Researcher: The target is a bacterial YgiT-type zinc finger domain-containing protein: MFRCHVCGKAESREERISEVFDIDGRPVQVEQIPATVCLHCGEAVFSRDTTERVRRMVHGEAKPIKSIQMDVFAYR

The starting antibody Fv, with heavy (HC) and light (LC) chains each numbered sequentially, is: VH: QVQLQESGPGLVKPSQTLSLTCSFSGFSFSNPGVIVGWIRQPSGKGLEWLAHIRLWKANVYNPSLKSRLTISKDTSKNQVSLKITSVTAADTAVYFCAHIIYRLKAFAYWGQGTLVTVSS VL: DIQMTQSTSSLSASVGDRVTITCRASQSISNYLNWYQQKPGKAVKLLIYYASRLQSGVPSRFSGSGSGTDYTLTISSLQQEDFATYFCQQGYSSSSTFGQGTKLEIK

Here is the predicted structure of the unmutated complex.
């Protein structure tokens, strides 16, 4: 049963959150991470299972769905 | 139930490194949504945010102080630390740690603060 | 950085008065505006978050309003314990900034 540890309210929404991680200097995006979000203050809670799955994904235990290139320019 | 408490050296000499520790309870970094930050207040002046730390993303620092600040965490101890290098009298302040709400970036719960004086 | 301006540094009022404290942001902050109360010797207390939402345990005489760049904190009937300094803060950008504070003096 959800109870926000910040504001004490019980109303929440299940959301899917995208986050960009910095893994040894490279950005990695994980989309659709499940979270419980307090409807009153916006505090997000990620389950221990979700947290471990994300950790394994970003450390190479899953194949990305796509990769994108980013142009890097040096001034001058 | 959410509680934070700062500890620090009280007195630091100019040019030294100031080290602070925030101990907290009622939440933990087992939730990657948790954000803890540091704010300071020189005597008779306003509040200045210094830095915050979160599990999944890079630490964020006040740009005007970034070269002198290091925030770190010890997840097993529920502690966050802040170091400020090369201190001067301008770093004399009360230092607070606080829990920051994930989306709103509101400072929901604060410690009582710890005074640090930079003096010879 | 987004600058937060509280144009009034000190405000005097009597118990029972309606008091309004204003805060202006240097750009639109989409209601990511929070209000805090600071009393000497006490921890800083969050009063209002997201412009208008009341934090748990805060008396209902406190309210917040505004949008875009202009925000206000209102105390509908000032009490003796409301003597304090009030700060606004934006949570819109990654670099949080606070207003300079408004000291509310009773009488």
């Amino acid at each position: 049963m959800f109870r926000c540890h910040v504001c004490g309210k019980a109303e929440s929404r299940e959301e899917r959150i995208s986050e960009v991680f910095d893994i040894d200097g490279r950005p990695v995006q994980v989309e659709q991470i499940p979270a419980t979000v307090c409807l009153h203050c916006g505090e997000a809670v990620f389950s221990r299972d979700t947290t471990e799955r994300v950790r394994r994904m970003v450390h190479g235990e899953a194949k990305p769905i796509k990769s994108i290139q980013m142009d890097v320019f040096a001034y001058r | 139930q959410v509680q934070l408490q700062e500890s620090g050296p009280g007195l630091v000499k100019p040019s030294q490194t100031l080290s602070l520790t925030c101990s907290f309870s009622g939440f933990s970094f087992s939730n990657p949504g948790v954000i803890v930050g540091w704010i300071r207040q020189p005597s008779g002046k306003g509040l200045e945010w210094l830095a915050h730390i979160r599990l999944w993303k890079a630490n964020v620092y006040n740009p005007s102080l970034k070269s002198r600040l290091t925030i770190s965490k010890d997840t097993s101890k529920n502690q966050v630390s802040l170091k400020i290098t090369s201190v001067t009298a301008a770093d004399t302040a009360v230092y607070f740690c606080a829990h920051i709400i994930y989306r709103l970036k509101a400072f929901a719960y604060w410690g009582q603060g710890t005074l640090v004086t930079v003096s010879s | 950085d987004i600058q937060m301006t509280q144009s009034t540094s000190s405000l005097s009022a009597s118990v029972g008065d309606r008091v309004t404290i204003t805060c202006r942001a240097s750009q639109s902050i989409s209601n990511y505006l929070n209000w805090y109360q600071q009393k000497p010797g006490k921890a800083v207390k969050l009063l209002i978050y997201y412009a208008s939402r009341l934090q748990s345990g805060v008396p209902s005489r406190f309210s917040g309003s505004g949008s875009g760049t202009d925000y206000t904190l209102t105390i509908s009937s000032l009490q003796q314990e409301d003597f304090a300094t009030y700060f606004c803060q934006q949570g819109y950008s990654s670099s949080s900034t606070f207003g300079q504070g408004t000291k509310l003096e009773i009488k």

Modeller: Every structure and outcome here comes from prediction, not measurement.

Researcher: The first round changes HC glycine 26 to arginine, isoleucine 100 to threonine and alanine 108 to leucine. What happens?

Modeller: HC Gly26 has no stable contact, while Ile100 grazes target Glu43 and Ala108 target Val6. Computed binding goes down sharply. No reliable pose emerges, and those faint contacts don't explain why.

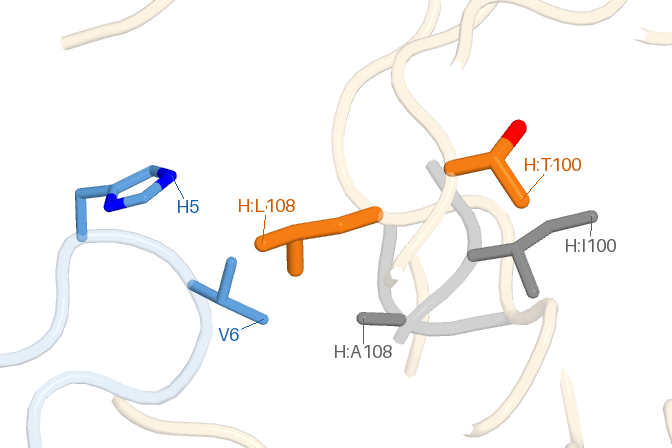
HC alanine 108 to leucine and isoleucine 100 to threonine near target His5 and Val6, with old side chains gray, new ones orange and target residues blue. These views use one predicted model apiece and draw its polar contacts as dashes; the text follows the consensus of the predictions, so the two can differ.

Researcher: What about HC phenylalanine 27 to isoleucine, proline 32 to tyrosine and isoleucine 101 to aspartate?

Modeller: HC Phe27 brushes target His5, Pro32 rests against target Phe46 and Thr51, and Ile101 against target Val6, Cys41 and Glu43. The variant is predicted to bind far worse and cannot be placed confidently. Aspartate beside target Glu43 might replace hydrophobic packing with repulsion.

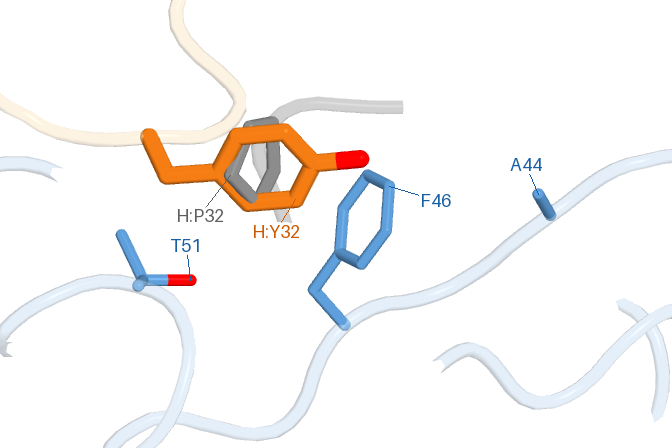
HC proline 32 to tyrosine near target Phe46 and Thr51.

Researcher: And HC glycine 33 to isoleucine, tyrosine 102 to threonine and leucine 104 to phenylalanine?

Modeller: HC Gly33 skims target Glu43, Ala44 and Phe46. In CDR-H3, Tyr102 hydrogen-bonds to target Glu19 and Glu43, and Leu104 meets target Cys41. This is expected to be a weaker binder. Its pose is uncertain, but threonine may be too short to reach Glu19.

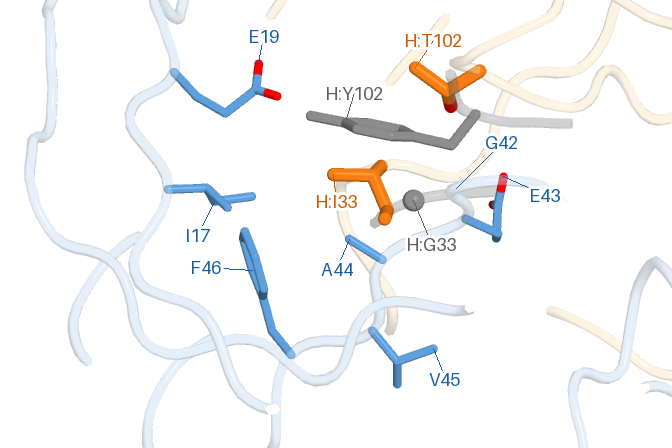
HC tyrosine 102 to threonine and glycine 33 to isoleucine near target Glu19 and Ala44.

Researcher: Next come HC glycine 26 to proline, asparagine 31 to glutamine and tryptophan 56 to phenylalanine.

Modeller: HC Gly26 lacks a steady partner, Asn31 hydrogen-bonds to the target backbone at Ala44 and Phe46, and Trp56 nestles among target Phe21, Ile33, Phe46, Thr51 and Val54. Computed binding falls steeply, with no dependable pose. A longer amide could misalign the bonds, and a smaller ring could underfill the patch.

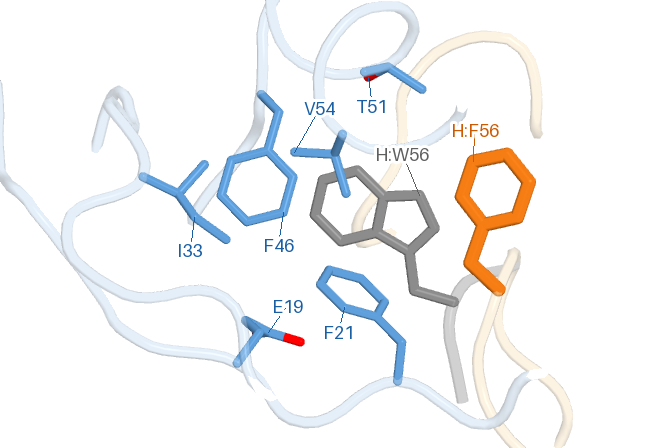
HC tryptophan 56 to phenylalanine near target Phe21, Phe46 and Val54.

Researcher: How about HC proline 32 to leucine with LC arginine 53 to lysine?

Modeller: HC Pro32, in CDR-H1, touches target Phe46 and Thr51; LC Arg53 lies against target His40 and bonds to its backbone. This design is predicted to bind far better and becomes the reference. HC Leu32 adds target Phe21, Val54 and a backbone hydrogen bond to target Thr51, while LC Lys53 keeps only the bond. Elsewhere, HC Ser30 engages target Arg48 and Thr51, and HC Arg54 target Glu19. Leucine plausibly fills the hydrophobic patch and frees a backbone NH, though neither substitution is isolated.

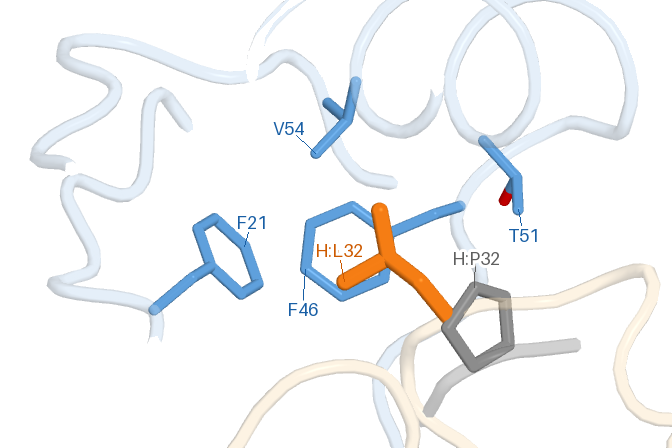
HC proline 32 to leucine near target Phe21, Phe46, Thr51 and Val54.

Researcher: From there, HC glycine 33 to isoleucine and tyrosine 102 to phenylalanine?

Modeller: HC Gly33 grazes target Ala44 and Phe46; Tyr102 contacts both, plus target Ile17 and Glu43, and hydrogen-bonds to target Glu19. A much weaker binder is expected, with no trustworthy pose. Crowding at position 33 or the missing hydroxyl could be responsible.

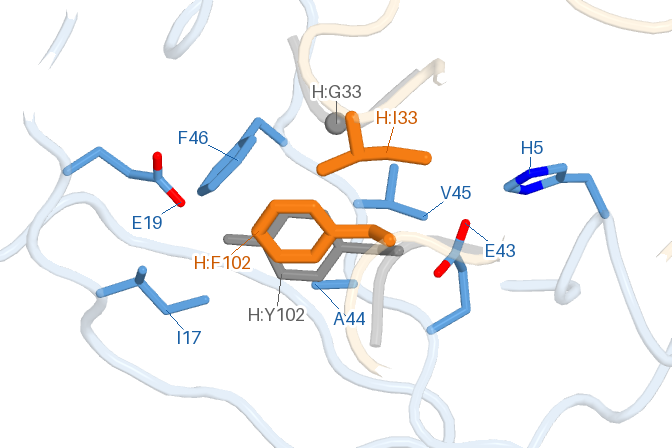
HC tyrosine 102 to phenylalanine and glycine 33 to isoleucine near target Glu19 and Phe46.

Researcher: What of HC leucine 104 to phenylalanine with LC lysine 53 to arginine?

Modeller: HC Leu104 touches target Cys41, and LC Lys53 bonds to target His40's backbone. Computed binding is about unchanged, so the reference stays. Phenylalanine adds target Gly42, and arginine adds a bond to target Leu39 and packing against His40. These extra contacts apparently bring little net benefit.

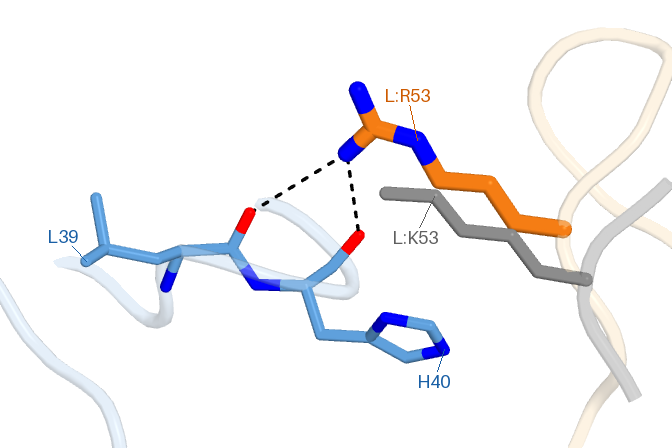
LC lysine 53 to arginine near target Leu39 and His40.

Researcher: And HC phenylalanine 29 to leucine, serine 30 to glycine and tyrosine 102 to alanine?

Modeller: HC Phe29 brushes target Thr51, Ser30 engages target Arg48 and Thr51, and Tyr102 bridges the target strands carrying Glu19 and Glu43. The variant is predicted to bind much worse. HC Leu29 has no stable contact, Gly30 and Ala102 make only faint ones, and Asn31 loses its bond to target Ala44. Removing the tyrosine ring probably leaves a gap.

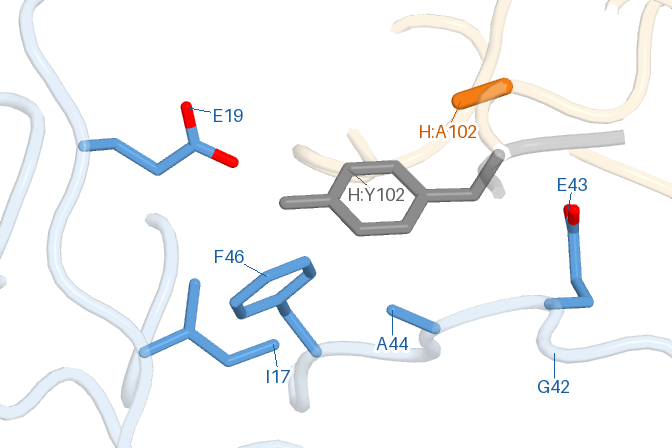
HC tyrosine 102 to alanine near target Ile17, Glu19 and Glu43.

Researcher: What follows from HC lysine 57 to glutamate and tyrosine 109 to phenylalanine?

Modeller: HC Lys57 forms a salt bridge with target Glu19 and contacts target Val20 and Phe21; HC Tyr109 hydrogen-bonds to target Val6's backbone. Computed binding drops a long way. Both replacements keep their packing, but glutamate puts negative charge beside Glu19 and phenylalanine loses the bond. Either could contribute.

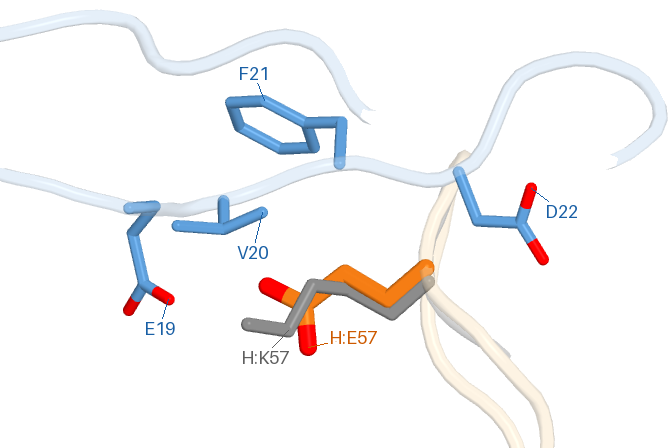
HC lysine 57 to glutamate near target Glu19 and Phe21.

Researcher: Then HC phenylalanine 29 to threonine, serine 30 to tryptophan and tyrosine 102 to asparagine?

Modeller: Again, HC Phe29 and Ser30 sit by target Thr51, and Tyr102 reaches target Glu19 and Glu43. This is expected to be a far weaker binder. HC Trp30 leans on target Arg48 and Thr51, but Thr29 has no steady partner and Asn102 keeps only its backbone bond to target Glu43. Asparagine likely cannot replace the ring's packing.

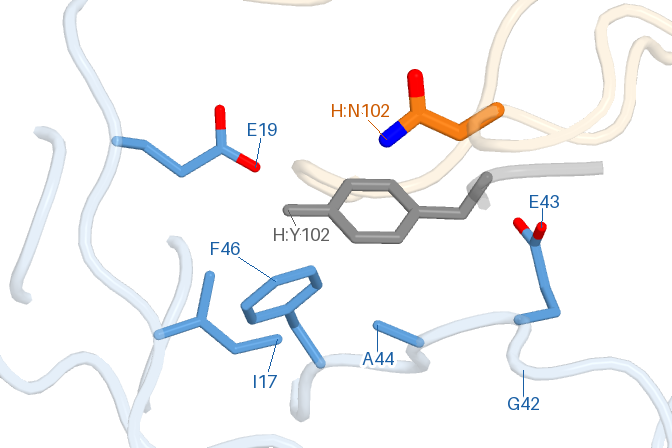
HC tyrosine 102 to asparagine near target Glu19 and Glu43.

Researcher: What about HC arginine 54 to histidine and tryptophan 56 to serine?

Modeller: In CDR-H2, Arg54 pairs with target Glu19, while Trp56 now covers target Phe21, Ile23 and the helix from Thr51 to His59. Computed binding goes far down, and the pose is unresolved. Serine presumably leaves that surface uncovered, and histidine may forfeit the salt bridge.

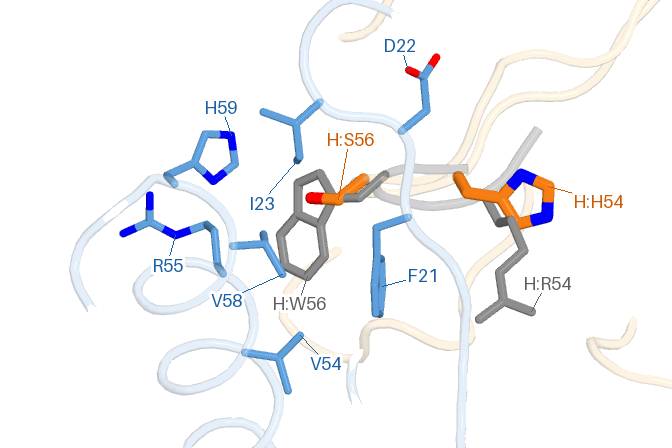
HC tryptophan 56 to serine and arginine 54 to histidine near target Phe21 and Val58.

Researcher: And LC tyrosine 49 to asparagine with serine 56 to tryptophan?

Modeller: LC Tyr49, in the framework, contacts target Cys41, and Ser56 skims target Cys7. The variant is predicted to bind about equally and is not kept. Asparagine makes only glancing contact, while tryptophan settles against target Cys7 and Gly8, so loss and gain may cancel.

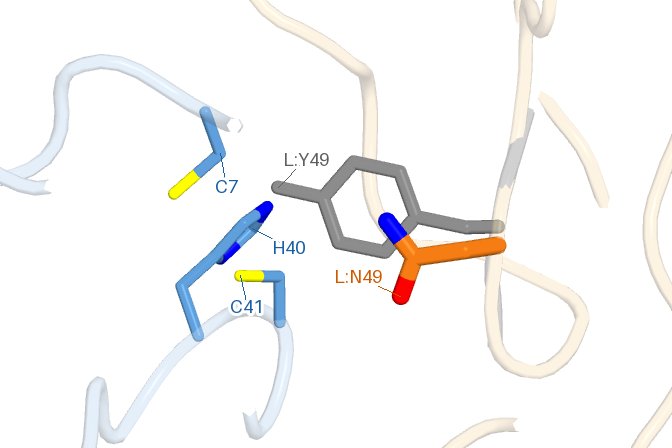
LC tyrosine 49 to asparagine near target His40 and Cys41.

Researcher: How do HC serine 30 to arginine and arginine 103 to lysine fare?

Modeller: HC Ser30 meets target Arg48 and Thr51; Arg103 pairs with target Glu15 and touches target Gly42. Computed binding holds roughly level, and the reference stands. Those contacts persist and a backbone bond to Gly42 appears, perhaps offset by positive charges approaching target Arg48 and Arg13.

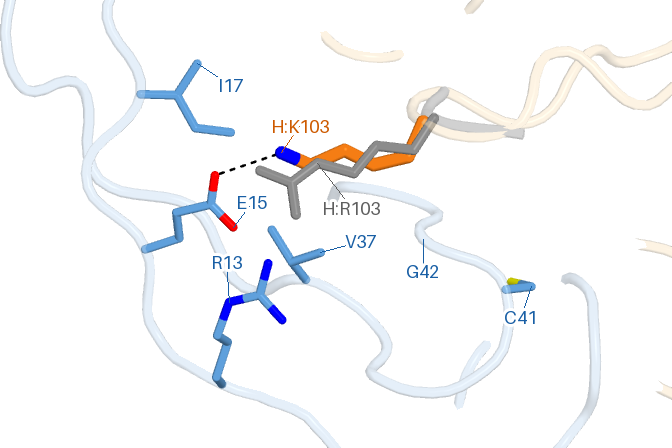
HC arginine 103 to lysine near target Arg13 and Glu15.

Researcher: Next are HC asparagine 31 to tyrosine, HC arginine 54 to leucine and LC tyrosine 49 to leucine.

Modeller: HC Asn31 bonds to target Ala44 and Phe46, HC Arg54 pairs with target Glu19, and LC Tyr49 touches target Cys41. The design is predicted to bind far worse, without a credible pose. Losing the heavy chain's polar contacts is a plausible cause.

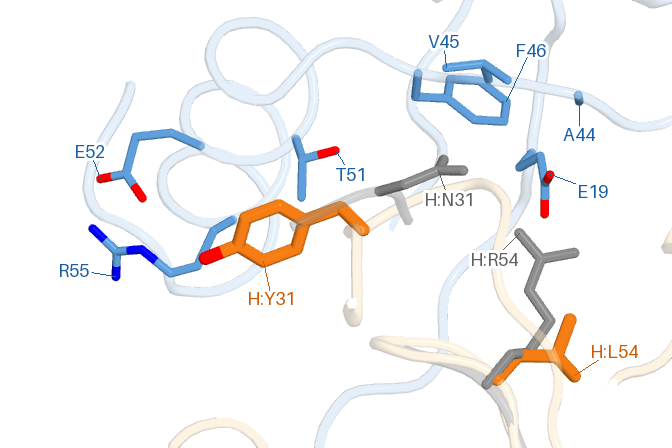
HC asparagine 31 to tyrosine and arginine 54 to leucine, overlaid on the reference pose near target Glu19 and Phe46.

Researcher: What about HC lysine 57 to histidine, HC leucine 104 to phenylalanine and LC glutamine 55 to histidine?

Modeller: HC Lys57 contacts target Glu19, Val20 and Phe21, HC Leu104 touches target Cys41, and LC Gln55 bonds to target Val6's backbone. Computed binding goes up, making this the reference. HC His57 hydrogen-bonds to Glu19 and still meets Phe21, HC Phe104 adds target Gly42, and LC His55 rests against Val6. The rings may fit more snugly, but no single substitution can take credit.

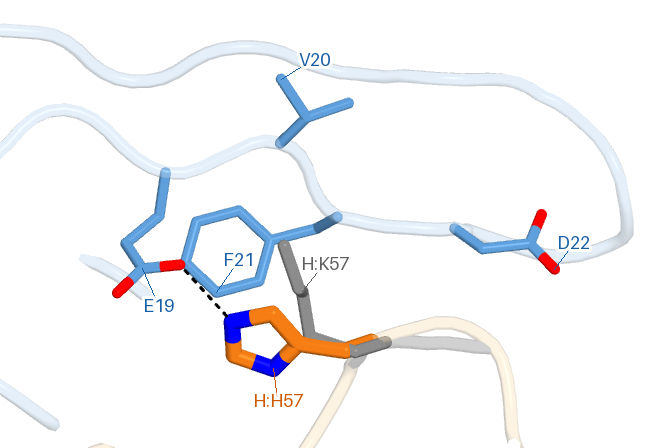
HC lysine 57 to histidine near target Glu19 and Phe21.

Researcher: And HC phenylalanine 29 to isoleucine, leucine 32 to aspartate and tryptophan 56 to proline?

Modeller: HC Phe29 grazes target Thr51, while Leu32 and Trp56 cover the patch around target Val54. A far weaker binder is expected, and its placement is uncertain. Burying aspartate is probably costly, and proline lacks tryptophan's broad surface.

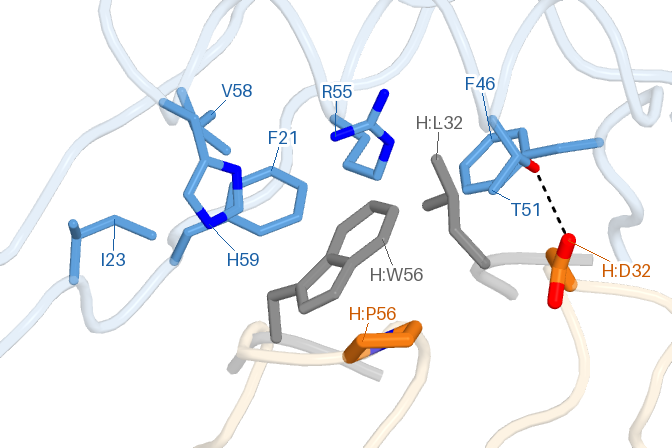
HC tryptophan 56 to proline and leucine 32 to aspartate near target Phe21, Phe46 and Thr51.

Researcher: What of HC arginine 103 to leucine and tyrosine 109 to tryptophan?

Modeller: HC Arg103 pairs with target Glu15 near target Arg13 and Gly42; HC Tyr109 touches and bonds to target Val6. Computed binding is essentially the same, so neither is adopted. The Gly42 contacts and Val6 bond survive. Relief from Arg13's repulsion may balance the lost salt bridge.

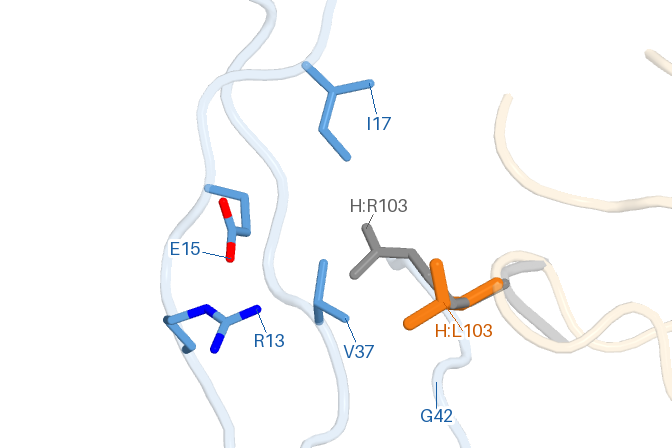
HC arginine 103 to leucine near target Arg13, Glu15 and Gly42.

Researcher: Which design is best overall?

Modeller: It carries HC Leu32, His57 and Phe104 with LC Lys53 and His55, and is predicted to bind far better than the start: VH: QVQLQESGPGLVKPSQTLSLTCSFSGFSFSNLGVIVGWIRQPSGKGLEWLAHIRLWHANVYNPSLKSRLTISKDTSKNQVSLKITSVTAADTAVYFCAHIIYRFKAFAYWGQGTLVTVSS VL: DIQMTQSTSSLSASVGDRVTITCRASQSISNYLNWYQQKPGKAVKLLIYYASKLHSGVPSRFSGSGSGTDYTLTISSLQQEDFATYFCQQGYSSSSTFGQGTKLEIK

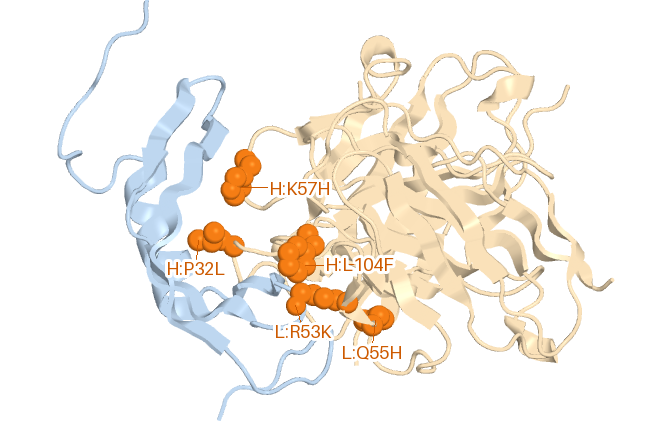
The final complex, with the target pale blue, the binder pale orange and side chains differing from the start as orange spheres.

Researcher: What does this target want from a binder?

Modeller: The predictions favor hydrophobic coverage of target Phe21, Phe46 and the Val54 helix by HC Leu32 and Trp56. They favor HC Asn31 bonding to the target backbone, and hydrogen-bond donors around target Glu19: HC Tyr102, Arg54 and histidine or lysine at 57. Near target Val6 and Cys41, they favor nonpolar HC Ile101, leucine or phenylalanine at 104, and an aromatic donor at 109. HC 103 and LC 49, 53 and 56 appear more tolerant.

Because substitutions come in groups, individual lessons remain inferences. Still, the predictions argue against acidic residues at HC 32, 57 or 101, extra bulk at HC 31 or 33, and shrinking HC Trp56 or Tyr102.